Reshaping a helical minibinder against a LytTR domain

The starting design was a 64-residue minibinder that laid its first helix across the strands of its target, a LytTR family DNA-binding domain-containing protein from Cellulosimicrobium. All structures and outcomes here were predicted by a model, and experiments might tell a different story.

Target sequence: PATDAAAPSASAAAPPPVAGDPAGGAAPADETLVVTVGTTTRLVRRSAVRWVQAQGDYSRLVTDTEQFLVREPLSDLEERWAPAGFLRVHRSYLVDRAAVTAARFGGAQPALVVAGHEVPVSRRMVPGVREALLGPHRGAP

Starting binder: SSEFARKLRDLIEDIIFYLLVIIEVIRRARRSGDYEAARRDVRSNLERIIELLKQLRELLERAQ

Computed backbone of the complex, before any changes:
């Protein structure tokens, strides 16, 4: 019942004919971004991305092993990836909540540790980020 | 040390990121003809790279 025909990246080709969609809660469908570097085309799954850093009109997608540059605003990624657990923690940073292993909310420079990397948290966002990471997280029963 | 290797890799990857942004800014400027905005963007990214190069030099000096 994890199939979801409404996912925007479910198929670039004609989808297979599937009778009726099951009702009920399902995890958001994974998304694949197409990234072209020179003459090489790479496919990057959202589920592999641990954190994102924006610079101007470009976003750096960081996985456990690689990084990729895409021309997508951070706000668009934030909106599309929020159901998958991505959290905006800084004007320039978006993180996969599940990849956070430590948090420092006190002091002058609040930060998270995400996949071994220290990501800054904007001071104004600390209360919301703290609640999102440490508050109760309800999944559908 | 593995910590040194990780810090070195992270600095290099950050530098590469800003270089990739510069390349794409220049490519867009060639298509649009708007070189004034591109000059500002290149300068901003270059300043980030210069700072990262200073950090890289310091890291290598501590390793001696």
């Amino acid at each position: 019942p994890a199939t979801d025909a409404a996912a925007p990246s479910a198929s670039a080709a004609a989808p297979p004919p599937v009778a009726g969609d099951p009702a009920g809660g399902a995890a958001p469908a994974d998304e694949t971004l197409v990234v072209t570097v020179g003459t090489t085309t790479r496919l990057v799954r959202r589920s592999a991305v641990r954190w994102v850093q924006a610079q101007g009109d470009y976003s750096r997608l960081v996985t456990d092993t690689e990084q990729f540059l895409v021309r997508e605003p951070l706000s668009d990624l934030e909106e599309r990836w929020a159901p998958a657990g991505f959290l905006r923690v800084h004007r320039s940073y978006l993180v996969d909540r599940a990849a956070v292993t430590a948090a420092r909310f006190g002091g002058a420079q609040p930060a998270l540790v995400v996949a071994g990397h220290e990501v800054p948290v904007s001071r104004r966002m600390v209360p919301g980020v703290r609640e999102a990471l440490l508050g109760p997280h309800r999944g559908a029963p | 040390s593995s910590e040194f290797a990780r810090k070195l890799r992270d600095l290099i990857e950050d530098i590469i990121f800003y270089l990739l942004v510069i390349i794409e800014v220049i490519r867009r400027a060639r298509r649009s003809g708007d070189y004034e905005a591109a000059r500002r963007d290149v300068r901003s990214n270059l300043e980030r790279i210069i700072e990262l190069l200073k950090q890289l030099r310091e890291l290598l000096e501590r390793a001696q």

At the centre, the binder's Phe17 rested on the target's Gln53, Gln55, Arg60 and Leu69, with binder residues Tyr18, Val21 and Glu24 extending the contact. Salt bridges flanked this patch, joining binder Asp14 to target Arg60 and binder Arg28 to target Asp57. Each step applied one or more swaps to the baseline, the best design so far, and only improvements were kept.

The first step, V21I, gave a predicted loss. The binder's Val21 had nestled against target Gln55, Tyr58 and Leu69, and the isoleucine variant could not be placed reliably. Isoleucine is only one carbon larger, which suggests there was little spare room.

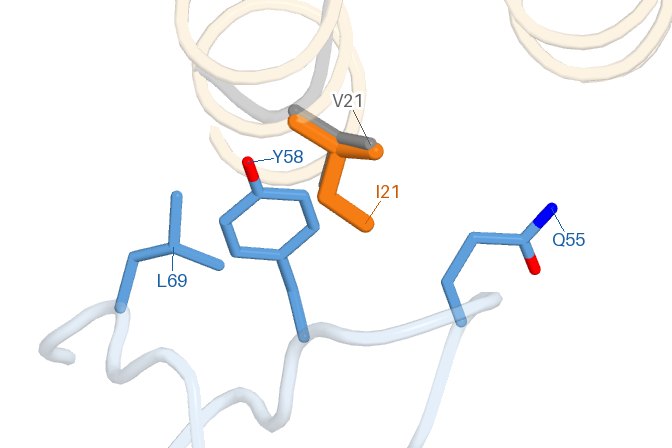
V21I laid onto the earlier pose, with the old side chain gray, the new one orange and target Gln55, Tyr58 and Leu69 blue. Each close-up shows one of several predicted models, with close polar atoms joined by dashes; the discussion ignores those that don't recur across predictions.

With F17L, the modelled interface deteriorated. The binder's ring had spanned target Gln53, Gln55, Arg60 and Leu69, and leucine left the pose uncertain. Both side chains are hydrophobic, so the broad, flat shape of phenylalanine probably mattered.

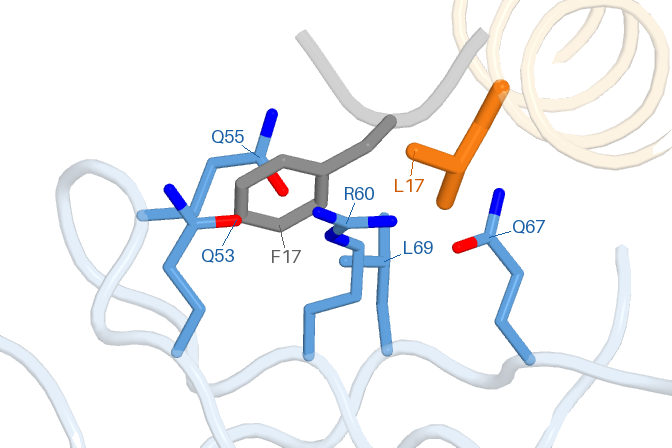
F17L among target Gln53, Gln55, Arg60, Gln67 and Leu69.

Y18W underperformed in silico. Binder Tyr18 had hydrogen-bonded to target Gln53 and leaned on Gln55, whereas tryptophan gave no dependable pose. Its larger ring, which lacks the hydroxyl, may have fitted these glutamines poorly.

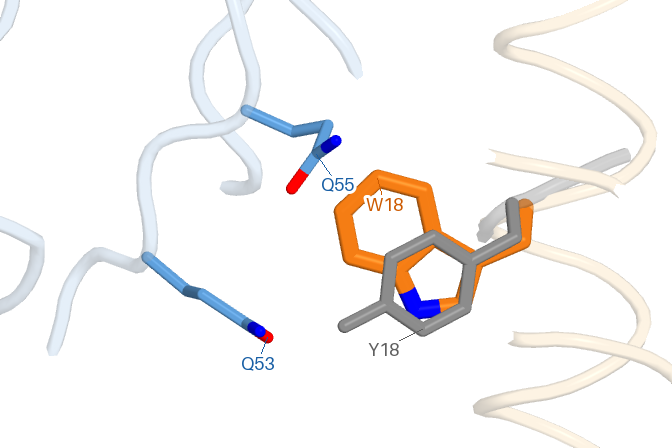
Y18W overlaid on the earlier pose beside target Gln53 and Gln55.

S44Y, on the second helix, was predicted to be harmful. Binder Ser44 had only grazed target Gln55, and the tyrosine variant had no clear placement. A bulky ring may have crowded the edge of the interface.

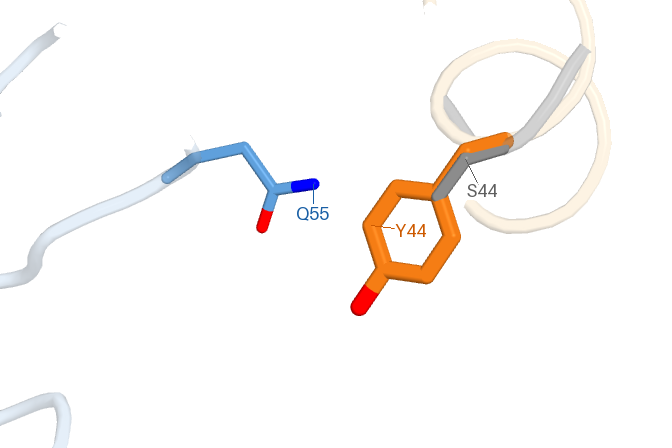
S44Y overlaid on the earlier pose near target Gln55.

D10Q brought a predicted gain and entered the baseline. Where binder Asp10 had hardly reached target His117, the longer, neutral glutamine lay against it and formed a hydrogen bond. Binder Arg6 also settled against target Gly116. These additions apparently outweighed the packing lost between binder Val21 and target Tyr58 and Leu69, and between binder Arg28 and target Arg71.

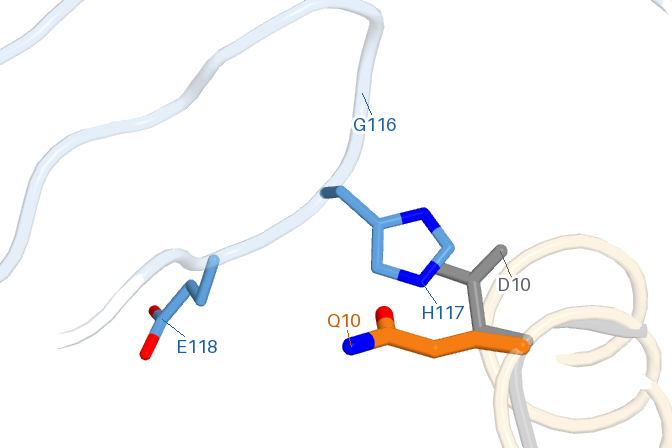
D10Q by target Gly116, His117 and Glu118, with the old binder laid onto the new pose.

V25S+D41Q+R48S produced a large predicted loss. Binder Val25 and Asp41 had made no lasting contact, and Arg48 had only brushed target Gln55, yet the pose became unreliable. The contacts did not explain this, and the step could not separate the three swaps.

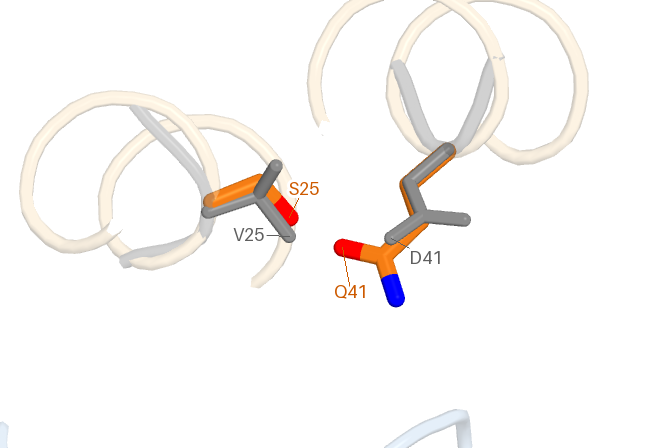
D41Q and V25S overlaid on the earlier pose, with no target residue near enough to draw.

Under Y18N+V21S+R48N, the modelled interface deteriorated sharply. Binder Tyr18 and Val21 had both covered target Gln55, with the tyrosine also bonding to target Gln53, and no convincing pose remained. Small polar replacements plausibly stripped away that cover, though losing binder Arg48 may have contributed too.

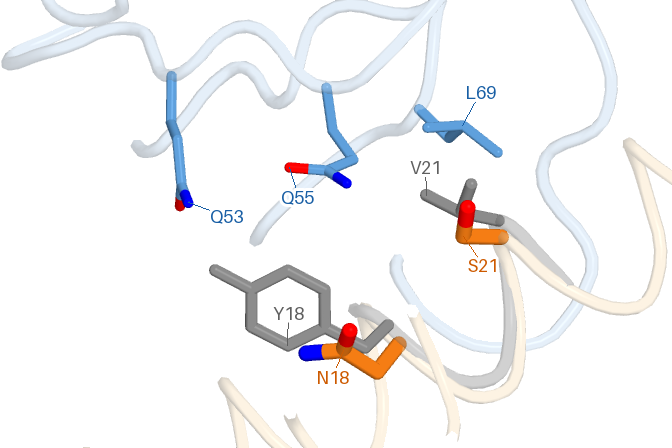
Y18N and V21S on the earlier pose, with target Gln53, Gln55 and Leu69.

R48S alone was predicted to be very harmful. Despite binder Arg48's marginal contact with target Gln55, this swap was enough to unsettle the pose. It could therefore account for the earlier combination that contained it, without clearing the other swaps there.

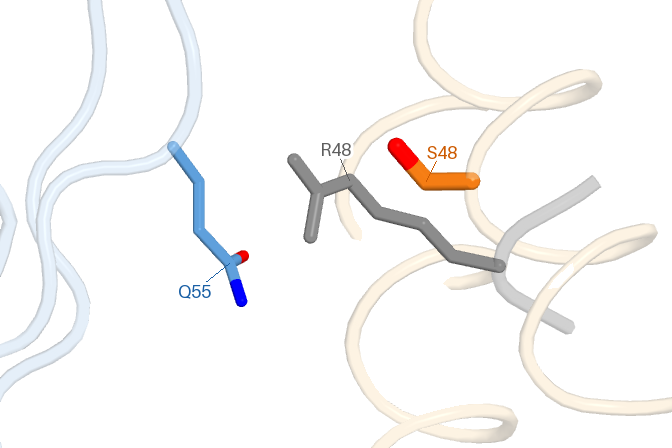
R48S near target Gln55.

R48W also underperformed badly in silico, with no trustworthy placement. Bulk was evidently no substitute for arginine. Its charge or flexibility may have mattered, although the faint contact with target Gln55 did not show how.

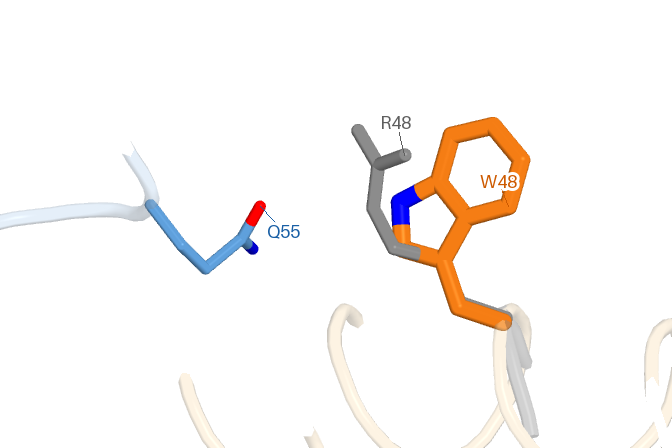
R48W overlaid on the earlier pose near target Gln55.

E24A+D41Q led to a steep predicted loss. Binder Glu24 had rested against target Tyr58 and Leu69, while binder Asp41 had no regular partner. The variant lacked a settled pose, and neither swap could be singled out as the cause.

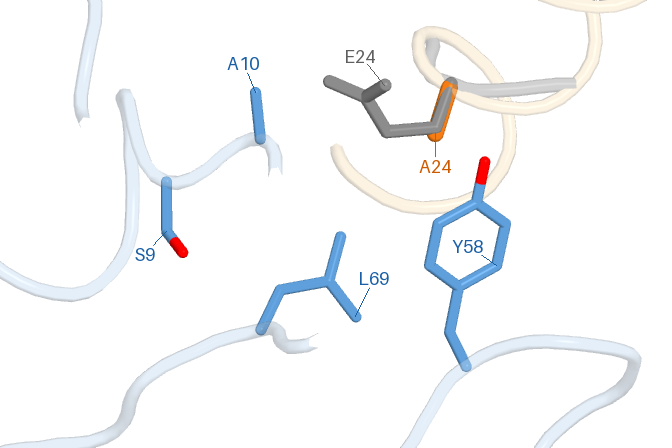
E24A on the earlier pose, with target Ser9, Ala10, Tyr58 and Leu69.

N45L made the modelled interface deteriorate severely. Binder Asn45 had hydrogen-bonded to target Gln55, and with leucine the placement became doubtful. Leucine is similar in size but its side chain cannot hydrogen-bond, suggesting that this spot needed a polar group.

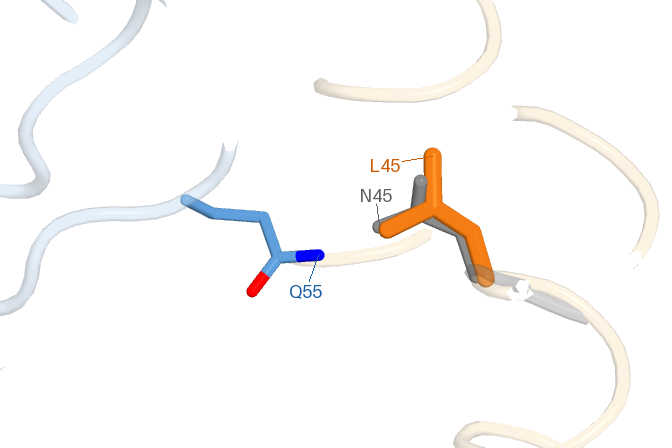
N45L overlaid on the earlier pose beside target Gln55.

E13K was predicted to be strongly harmful. Binder Glu13 had shared a backbone hydrogen bond with target Gln67, and the lysine variant found no reliable pose. Reversing the charge near target Arg60 may have turned attraction into repulsion.

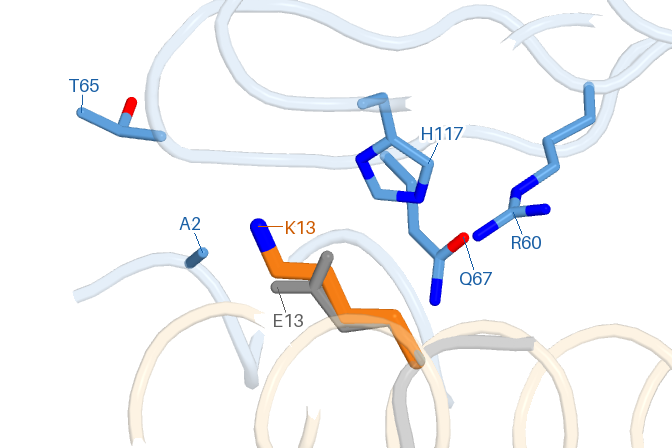
E13K on the earlier pose, with target residues including Arg60, Gln67 and His117.

With A37R+N45T+L60I, the modelled interface improved, and all three swaps were carried forward. Binder Arg37 formed a salt bridge to target Asp57, where alanine had made no steady contact. Binder Thr45 preserved the hydrogen bond to target Gln55 and added packing, while binder position 60 stayed out of the interface.

The pose also shifted. Binder Glu13 traded its bond with target Gln67 for a salt bridge to target Arg60. Binder Phe17 reached target Ala54 and binder Val21 regained target Tyr58, though binder Arg6 eased off target Gly116. The new charge pairs were plausible contributors, but no swap was tested alone.

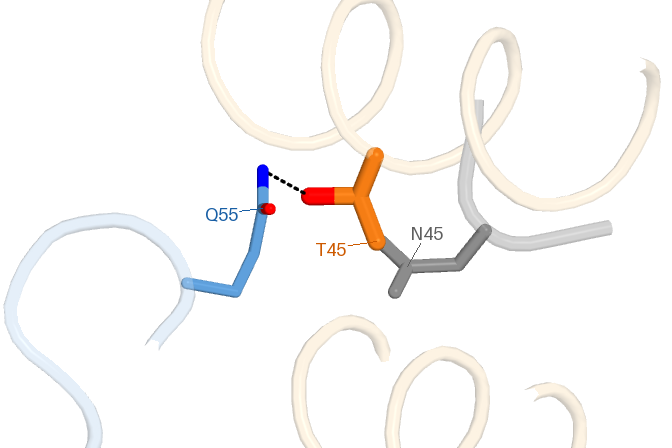
N45T beside target Gln55.

E24A by itself caused a large predicted loss. Binder Glu24 had lain against target Tyr58, whereas alanine merely skimmed target Leu69. The binder moved, and its distant Gln10 lost the hydrogen bond to target His117. In this baseline, the longer side chain seemed to help position the whole helix.

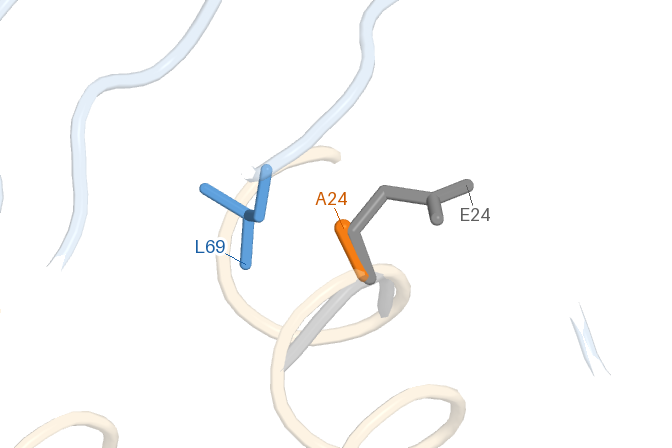
E24A near target Leu69, with the old binder laid onto the new pose.

R6E+Q10R underperformed by a wide margin in silico. Binder Arg10 still touched target His117 but lacked glutamine's hydrogen bonds to that residue and to the backbone of target Glu118. Binder position 6 lost its light contact with target Gly116. Either the missing bonds or a new negative charge near target Glu118 could have been responsible.

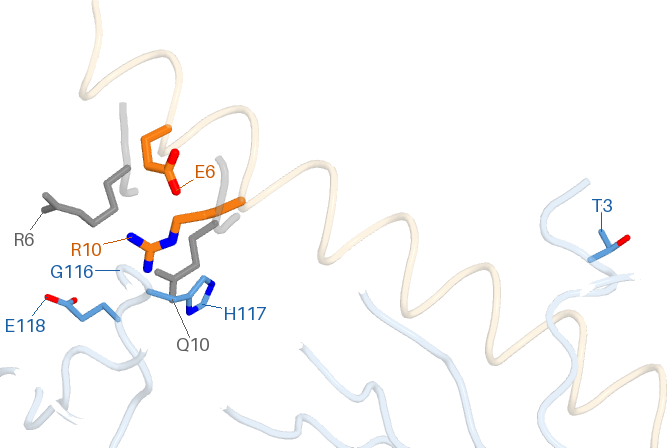
Q10R and R6E with target Thr3, Gly116, His117 and Glu118.

R28H was predicted to be helpful and joined the baseline. By now binder Arg28 had no salt bridge to target Asp57 and sat against target Arg71, positive beside positive. Histidine, shorter and mostly neutral, kept the packing and hydrogen-bonded to that arginine, probably relieving the repulsion. Binder Glu24 also gained a backbone hydrogen bond with target Tyr58.

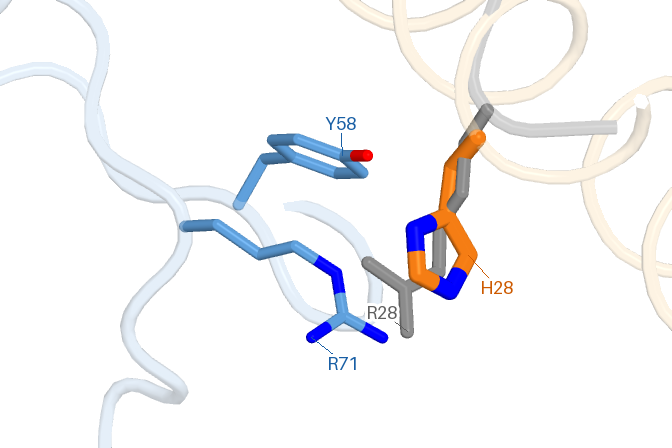
R28H beside target Tyr58 and Arg71.

Q10N+D14A+V21I gave a heavy predicted loss and no credible pose. It shortened the binder side chain that reached target His117 and Glu118, removed an acid paired with target Arg60, and repeated an unfavorable swap beside target Gln55 and Tyr58. Any of these could have contributed.

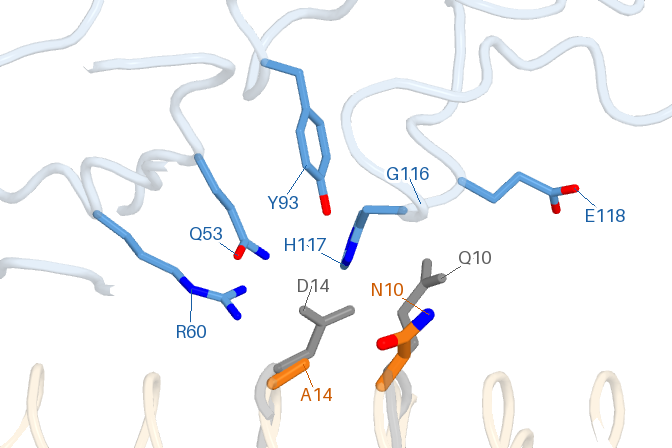
Q10N and D14A on the earlier pose, with target residues including Arg60, His117 and Glu118.

E24A+L52N outperformed the baseline in silico, and both swaps were kept. This time binder Ala24 retained the packing and backbone hydrogen bond with target Tyr58. Binder position 52 had no stable target contact before or after, and binder Tyr18 lost its hydrogen bond to target Gln53, so the contacts did not explain the gain. The arrival of His28 in the binder may have made alanine tolerable, or L52N may have acted indirectly.

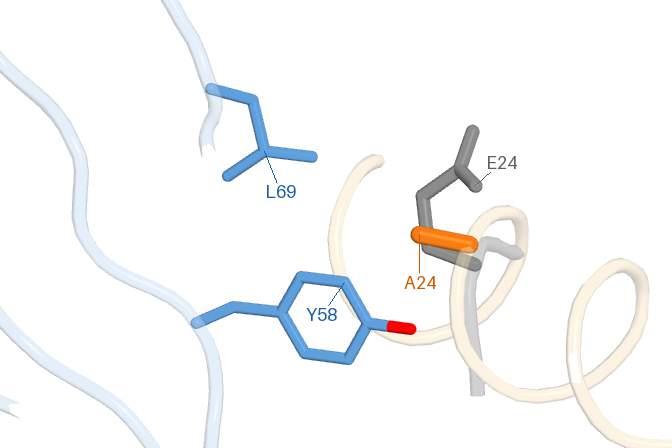
E24A with target Tyr58 and Leu69.

With D14V+R37L, the modelled interface deteriorated greatly. Binder Asp14 had paired with target Arg60, and binder Arg37 with target Asp57. Hydrophobic replacements could form neither salt bridge, a likely reason the pose became uncertain, though each swap's share was unknown.

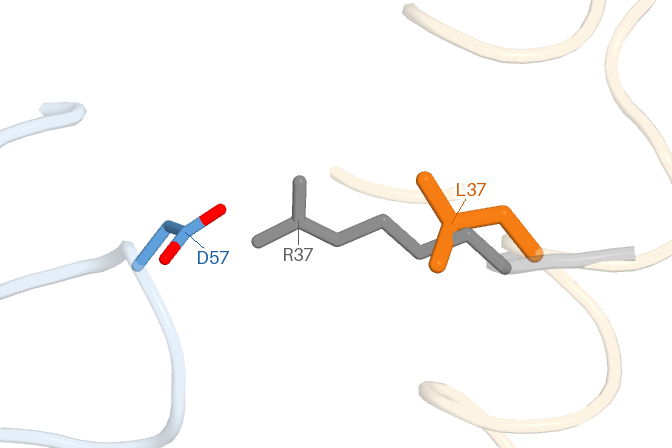
R37L overlaid on the earlier pose near target Asp57.

The best design overall carried D10Q+E24A+R28H+A37R+N45T+L52N+L60I. It far outperformed the start in silico, and its interface was predicted with confidence.

Final binder: SSEFARKLRQLIEDIIFYLLVIIAVIRHARRSGDYERARRDVRSTLERIIENLKQLRELIERAQ

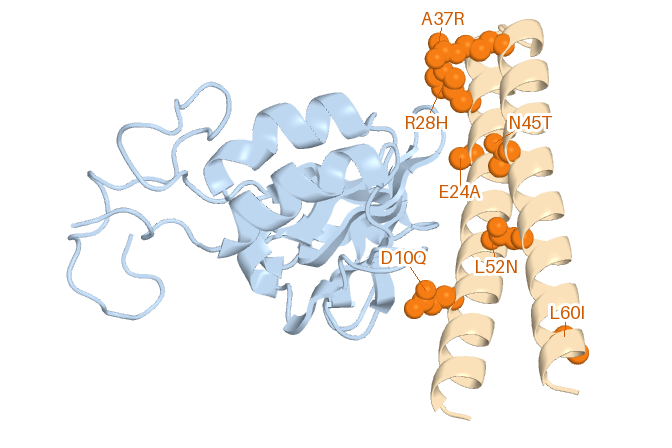
The final complex, with the target pale blue, the binder pale orange and side chains that differ from the start as orange spheres.

For this target, the predictions favored a closely fitted centre. Binder Phe17 spread over target Gln53, Ala54, Gln55, Arg60 and Leu69, binder Tyr18 and Val21 covered target Gln55, and binder Val21, Ala24 and Val25 met target Tyr58. Even conservative replacements at binder positions 17, 18 and 21 were disfavored.

Around that centre, they favored matched polar partners. On the binder, that meant glutamine at 10 for target His117 and Glu118, acids at 13 and 14 for target Arg60, and histidine over arginine at 28 beside target Arg71. The best design also offered a small hydrogen-bonding residue at 45 to target Gln55, and arginines at 6 and 37 to target Glu118 and Asp57, though binder positions 6, 14 and 37 were only changed in combinations.

The predictions argued against giving the binder lysine at 13, a bulky ring at 44 or leucine at 45, and against replacing its Arg48, however peripheral it looked. Alanine at 24 was favored only alongside binder His28 and Asn52, so its predicted value appeared to depend on the design around it.